Designing a nanobody against a bacterial PTS EIIA domain

The target is a bacterial PTS EIIA type-4 domain-containing protein, or possibly one domain of it.

Target sequence: MTGIVICHKSLAFDLIETASTILGHKEDLHGFSNEKITTEEAVTQIKSLIKTIGDPENVVFMVDLQGGNCWTIAKILTRSHSGYFVLSGVNLPMIFSFLTKKNQLSALDLIHTIEKDAHRGILLEP

Starting nanobody: QVQLVESGGGLVQPGRSLRLSCAASGYSISFFTMAWYRQAPGKQRELVASISTSGSTDYADSVKGRFTISRDNGKNTVYLQMNSLKPEDTAVYYCNVINFRYWGQGTQVTVSS

In silico complex, binder last:
Amino acid sequence: MTGIVICHKSLAFDLIETASTILGHKEDLHGFSNEKITTEEAVTQIKSLIKTIGDPENVVFMVDLQGGNCWTIAKILTRSHSGYFVLSGVNLPMIFSFLTKKNQLSALDLIHTIEKDAHRGILLEP
Amino acid sequence: QVQLVESGGGLVQPGRSLRLSCAASGYSISFFTMAWYRQAPGKQRELVASISTSGSTDYADSVKGRFTISRDNGKNTVYLQMNSLKPEDTAVYYCNVINFRYWGQGTQVTVSS
Repeated sequence: MTGIVICHKSLAFDLIETASTILGHKEDLHGFSNEKITTEEAVTQIKSLIKTIGDPENVVFMVDLQGGNCWTIAKILTRSHSGYFVLSGVNLPMIFSFLTKKNQLSALDLIHTIEKDAHRGILLEP
Repeated sequence: QVQLVESGGGLVQPGRSLRLSCAASGYSISFFTMAWYRQAPGKQRELVASISTSGSTDYADSVKGRFTISRDNGKNTVYLQMNSLKPEDTAVYYCNVINFRYWGQGTQVTVSS
């Protein structure tokens, strides 16, 4: 499974850097910023990256905001390939789950697990 | 794997020119917006110049008129022509794929008397 984090500004890179500092790796995880780029150009560049990394059968896009531009870019990509998935509301628990479990689970089990773990990482206290 | 290798740095006197090269491997640059960044000691990395897939360019104000970014898709290489160099241009120069922020190892440029 390949993960692509698509966010506004530097957010994707800061999330990935934070996760890799804590976990010691960022294998199969890529960041993308929609800054100063059209939706059409962003889709083209992400398709080109996917081909460059070996045209993986399964990709999960982890985006900042449902309904935002990053989400729109990801949704366009999923229309062209049944093995591509979108998760919105990306957070550190989601990325940690991807990095720790991507080699343990099938593609379908992984995407459901990382969605669940993203929610489990949000707790109201006390 | 995507790799970017910068070259052409060196020590030069103020007012001289250098041409930096960025050789890409593992992918074709023709599909990506390419950029040059620089980082002086103790400072943050800053964007110097970018070039789109269609050839449109953008420059930081501090280098506008002195630096020219270009691409040769046939050689899979991006260039930075740096004219009228100043001591303030002293930095490690990095090329990257701007929206993905893949980085090379950098090439040192030192402008000093």

The site includes a strand of the target (H30 to S33), the loop after it (N34 to I37), and helical residues, among them S10, F13 and a stretch from E41 to T52. Numbering is sequential along each chain and follows no antibody scheme. All structures and binding effects here are computed, not measured, and may be mistaken. Each mutant is made from the baseline, the best design so far, and edits always refer to the nanobody.

Mutant 1. Problem: N99 in CDR3 rests against target F32, pairs backbone to backbone with target S33, and hydrogen-bonds to the main chain of target S33 and E35. What does N99M do? Solution: It is predicted to be very harmful, and the baseline stays. No reliable binding position emerges. Methionine lacks the amide that probably fastens this loop to the target's backbone.

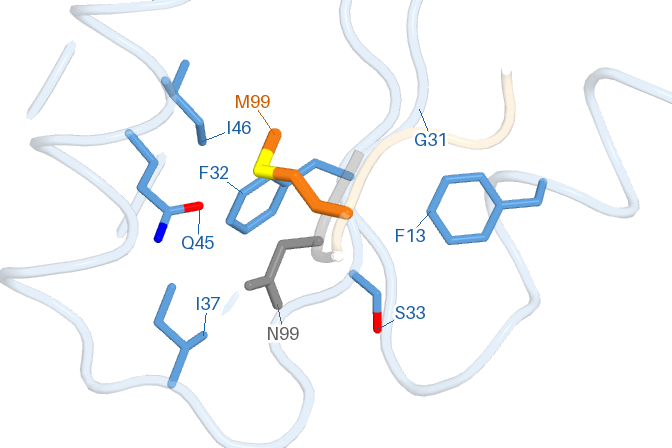
N99M, overlaid on the earlier pose near target F32, S33 and I37, with the old side chain gray, the new one orange and target residues blue. Each close-up shows one of several predicted models, with close polar atoms joined by dashes; the description keeps to bonds found in a majority of the models.

Mutant 2. Problem: F31 in CDR1 touches target S48, while I98 in CDR3 has no steady partner. How does F31L+I98R fare? Solution: The predicted effect is strongly positive, and this becomes the baseline. L31 still touches S48, and R98 hydrogen-bonds to the backbone of target K36. Nanobody N99 also gains target I37, and R101 forms a salt bridge with target E35. The long arginine may settle CDR3 against the target loop, though neither edit is tested alone.

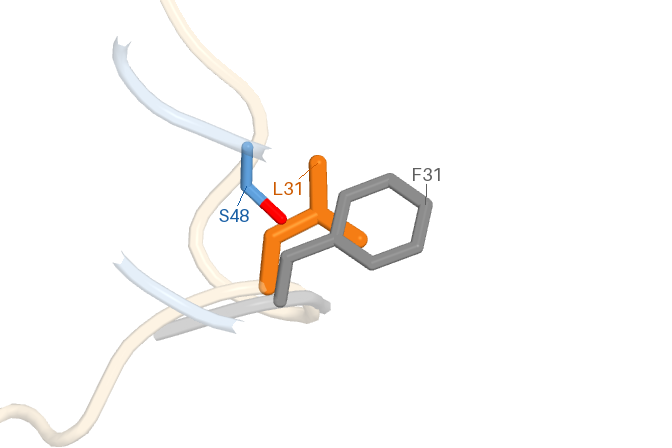
F31L beside target S48.

Mutant 3. Problem: Nanobody F32 lies against target Q45, S48 and L49, and its neighbor T33 hydrogen-bonds to Q45. What follows from F32L+T33E? Solution: The pair is predicted to be very harmful and is dropped. L32 only grazes Q45 and S48, and E33 scarcely reaches Q45. Nanobody Y102 gains packing with target H30, but T53 loses its bond to target E41, R98 its bond to target K36, and N99 its contact with target I37. A looser fit on the helix may unsettle the wider interface.

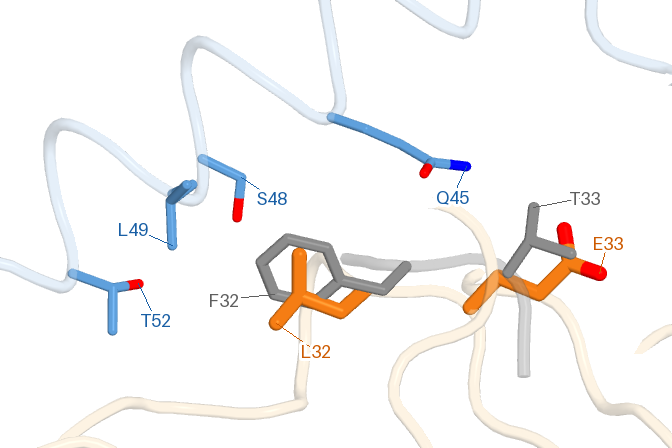
F32L+T33E with target Q45, S48, L49 and T52.

Mutant 4. Problem: Nanobody F32 covers the target helix, R98 bonds to the backbone of target K36, and N99 holds target S33 and E35. What about F32M+R98E+N99Y? Solution: The predicted effect is strongly negative, so the baseline stands. The mutant cannot be placed with confidence. Glutamate cannot donate arginine's hydrogen bond, and tyrosine may be too bulky for the asparagine's place, but the blame cannot be divided.

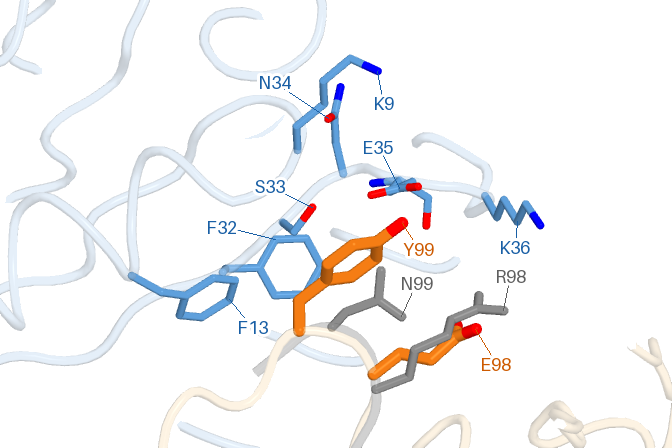
N99Y+R98E, overlaid on the earlier pose near target S33, E35 and K36.

Mutant 5. Problem: Nanobody F32 and T33 both meet target Q45, and F100 in CDR3 nestles among target F32, Q45, I46 and L49. How does F32M+T33N+F100Y compare? Solution: It is predicted to be very harmful and is set aside. No dependable binding mode is found. A hydroxyl may be costly in the largely nonpolar surroundings of position 100, although the CDR1 edits could equally be responsible.

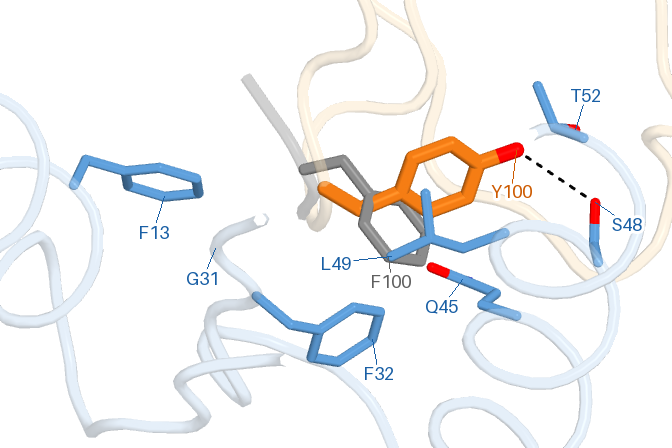
F100Y with target F32, Q45 and L49.

Mutant 6. Problem: R101 in CDR3 hydrogen-bonds to target S10, leans on S10 and F13, and forms a salt bridge with target E35. What happens with R101K? Solution: Although the charge is preserved, the predicted effect is strongly negative, and arginine stays. K101 retains only F13. Nanobody L31 loses target S48, and nanobody F32 and T33 lose target Q45. Arginine's broad, flat tip can probably engage S10 and E35 together in a way lysine's single amine cannot.

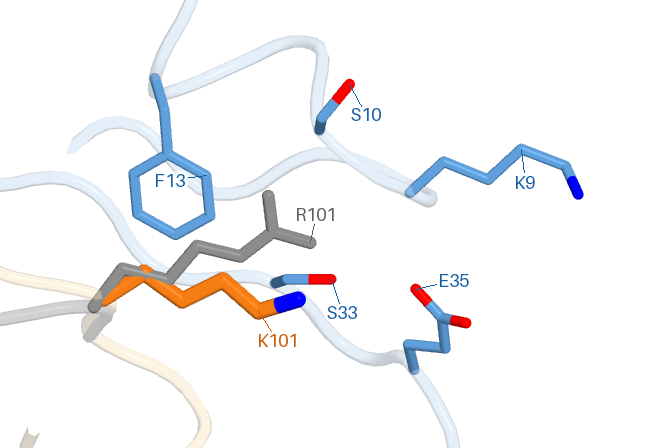
R101K with target S10, F13 and E35.

Mutant 7. Problem: The ring of nanobody F32 spans target Q45, S48 and L49. What is the effect of F32N? Solution: The edit is predicted to be harmful and is not kept. N32 touches only Q45, and nanobody T33 loses its hydrogen bond to that residue. A small polar side chain seems unable to cover this stretch of helix.

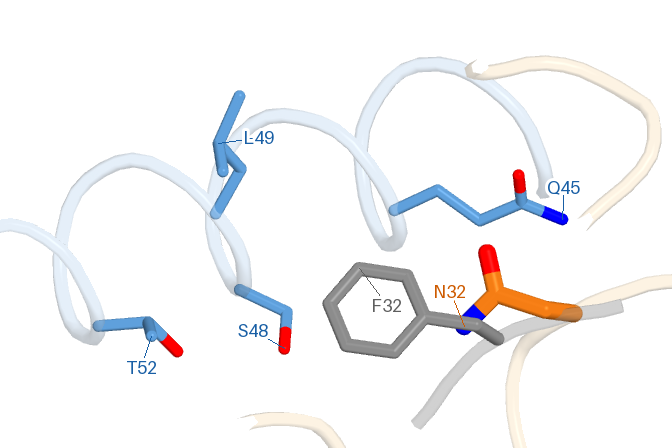
F32N with target Q45, S48 and L49.

Mutant 8. Problem: Nanobody R101 engages target S10, F13 and E35. How does R101L fare? Solution: The predicted effect is negative, though milder than with lysine, and the baseline holds. L101 sits against target A12, F13 and G31 and pairs with the backbone of G31. Nanobody T33 trades its bond to target Q45 for one involving backbone, while nanobody L31 and F32 lose target S48 and Q45, respectively. The new contacts may partly offset the loss of arginine's polar bonds.

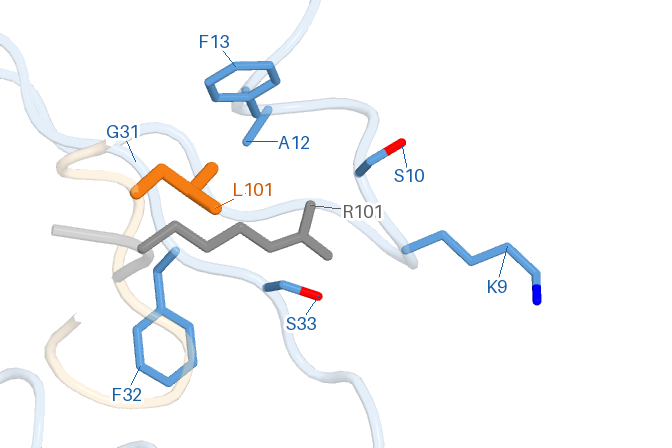
R101L with target S10, A12, F13 and G31.

Mutant 9. Problem: Nanobody L31 touches target S48, N99 binds the target's backbone, and F100 sits between the target's strand and helix. What comes of L31I+N99I+F100I? Solution: Together the edits are predicted to be very harmful, and none is retained. The complex has no trustworthy arrangement. Isoleucine offers neither an amide nor a broad ring, so either CDR3 edit could explain this.

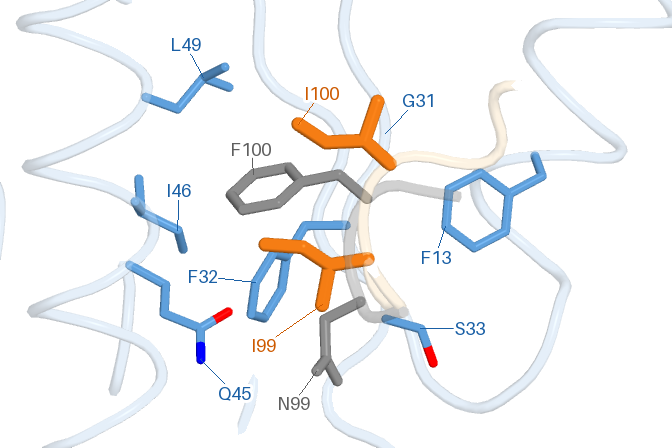
N99I+F100I, overlaid on the earlier pose near target F32, S33, I46 and L49.

Mutant 10. Problem: The only partner of nanobody L31 is target S48. What does L31Y change? Solution: It is predicted to be harmless, with no clear gain, so leucine remains. Y31 touches the same serine. This position probably lies at the rim of the interface, with room for side chains of different sizes.

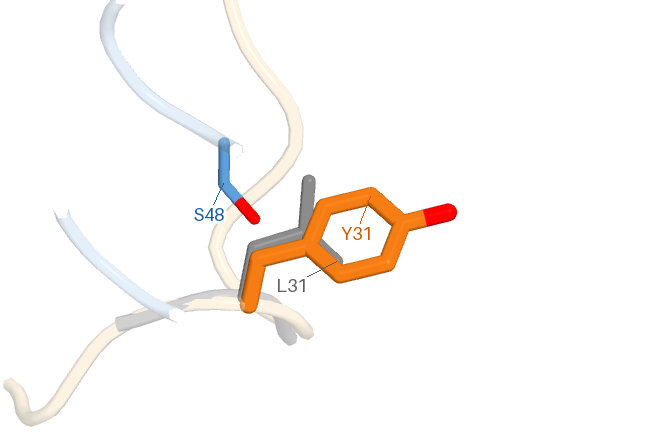
L31Y beside target S48.

Mutant 11. Problem: Nanobody L31 meets target S48, R98 bonds to target K36, and N99 bonds to target S33 and E35. How does L31F+R98L+N99Q do? Solution: The predicted effect is strongly negative, leaving the baseline unchanged. F31 keeps S48, but L98 has no steady partner. Q99 preserves most of asparagine's contacts, losing the additional bond to the S33 backbone, and nanobody R101 no longer leans on target S10. Since position 31 tolerates a ring, the CDR3 edits are the likelier cause.

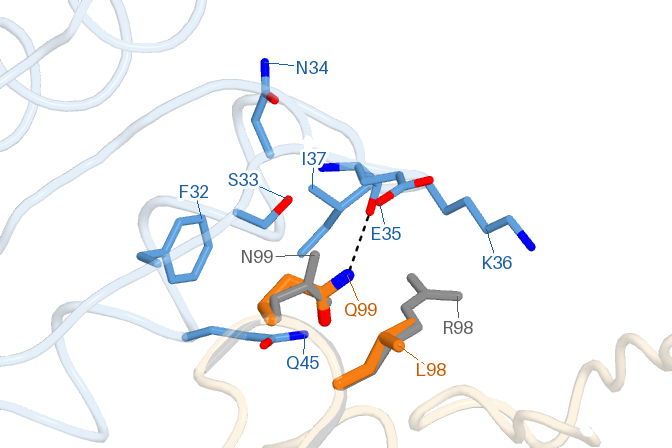
N99Q+R98L with target S33, E35, K36 and I37.

Mutant 12. Problem: T53 in CDR2 hydrogen-bonds to target E41, and nanobody R101 links target S10, F13 and E35. What does T53K+R101K bring? Solution: This mutant is predicted to be very harmful and is discarded. K53 forms no salt bridge with E41 and merely brushes target T44. K101 again keeps only F13, and nanobody Y102 loses target L49. R101K alone carries a large predicted penalty, so the share of T53K is unclear.

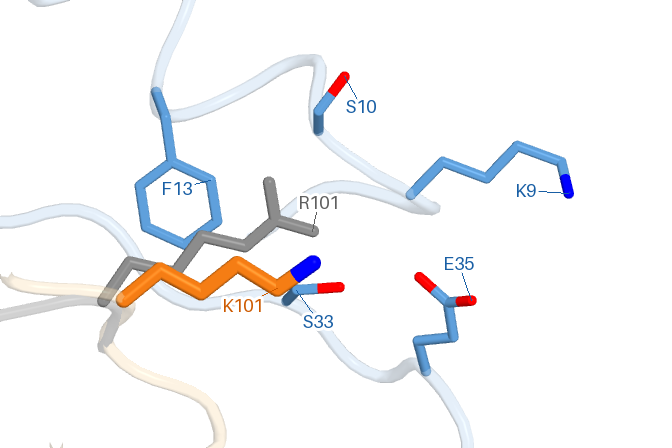
R101K with target S10, F13 and E35.

Mutant 13. Problem: Y27 in CDR1 now only skims target T52, while nanobody S30 and S52 have no steady partners. What is the result of Y27I+S30N+S52T? Solution: The combination is predicted to be helpful and becomes the baseline. I27 settles against target T52, while nanobody N30 and T52 make no lasting target contact. A compact, branched side chain may suit the target's threonine better, but the other edits could contribute indirectly.

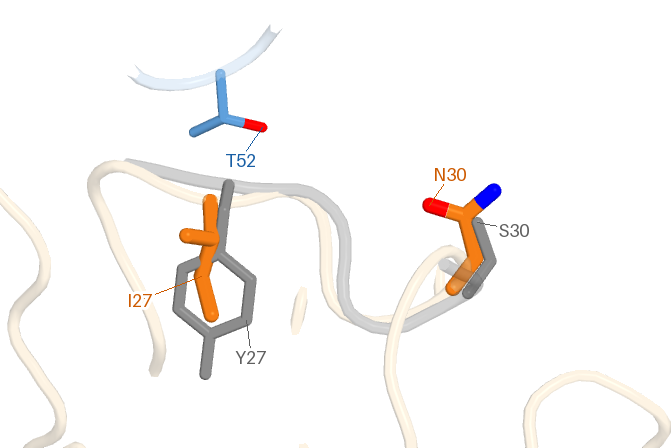
Y27I+S30N near target T52.

Mutant 14. Problem: In this baseline, nanobody L31 touches target S48, and nanobody F32 touches target S48 and L49. How does L31F+F32Y compare? Solution: The predicted effect is negative, and neither edit is carried forward. F31 keeps S48. Y32 contacts target Q45 and S48 and hydrogen-bonds to the backbone of L49, but no longer packs against that leucine. The polar bond may be a poor trade for nonpolar contact, though the edits are not separated.

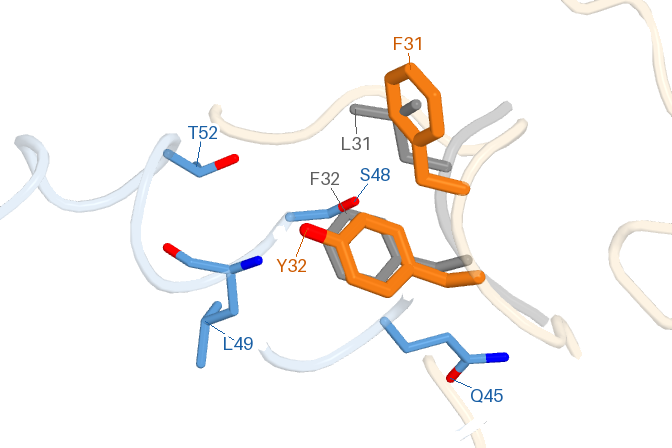
F32Y+L31F with target Q45, S48 and L49.

Mutant 15. Problem: Nanobody F100 is surrounded by target F32, Q45, I46 and L49. What does F100G do? Solution: It is predicted to be very harmful, so phenylalanine stays. No convincing docked position remains. Removing the side chain probably empties a hydrophobic pocket and makes CDR3 more flexible.

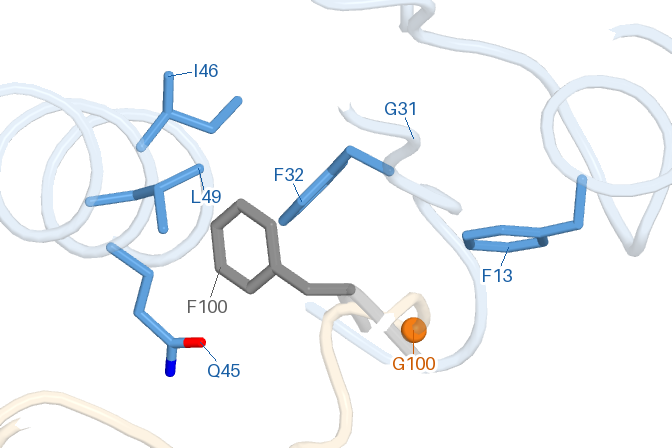
F100G, overlaid on the earlier pose near target F32, Q45, I46 and L49.

Mutant 16. Problem: I29 in CDR1 has no steady contact with the target. What is the effect of I29S? Solution: The edit is predicted to be helpful, and the mutant becomes the baseline. S29 has no steady partner either, so the contacts do not explain the gain.

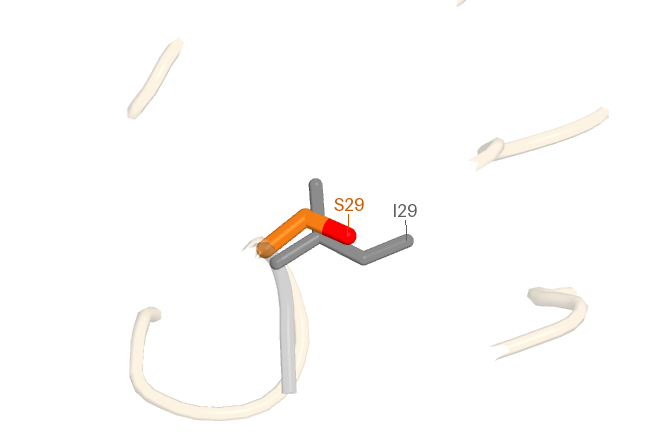
I29S, with no target residue close enough to be drawn.

The best design overall is mutant 16, which carries Y27I+I29S+S30N+F31L+S52T+I98R. It is predicted to be far better than the start, and its interface is modelled with confidence.

Final nanobody: QVQLVESGGGLVQPGRSLRLSCAASGISSNLFTMAWYRQAPGKQRELVASITTSGSTDYADSVKGRFTISRDNGKNTVYLQMNSLKPEDTAVYYCNVRNFRYWGQGTQVTVSS

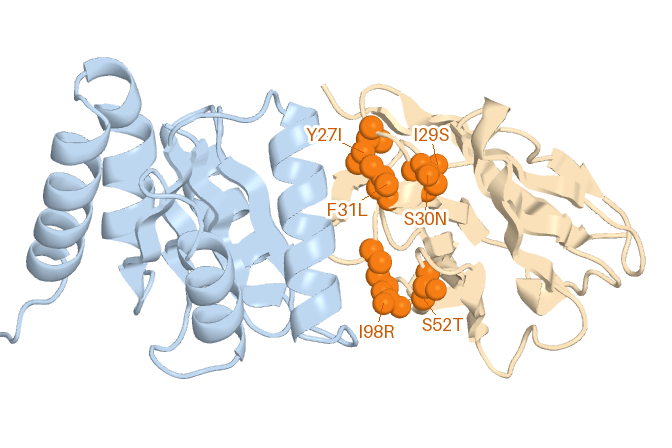
The whole final complex, with the target pale blue, the nanobody pale orange and the side chains that differ from the start as orange spheres.

The predictions favor an interface built around CDR3. They favor asparagine at nanobody position 99, bonding to the backbone of target S33 and E35, and phenylalanine at 100, among target F32, I46 and L49. Arginine is preferred at 101 for target S10, F13 and E35. Arginine at 98 reaches the backbone of target K36, although its benefit is seen only alongside another edit. Nanobody Y102, never varied, meets target H30 and L49.

Along the target helix, the predictions favor phenylalanine at nanobody position 32, over target Q45, S48 and L49. The best design also keeps threonines at 33 and 53 to bond with target Q45 and E41, places isoleucine at 27 against target T52, and has serine at 29, away from any steady contact. Position 31 accepts leucine or tyrosine.

The predictions argue against replacing N99 with a nonpolar residue, stripping the ring from nanobody F100, putting a small polar residue in place of nanobody F32, or treating lysine as a substitute for R101.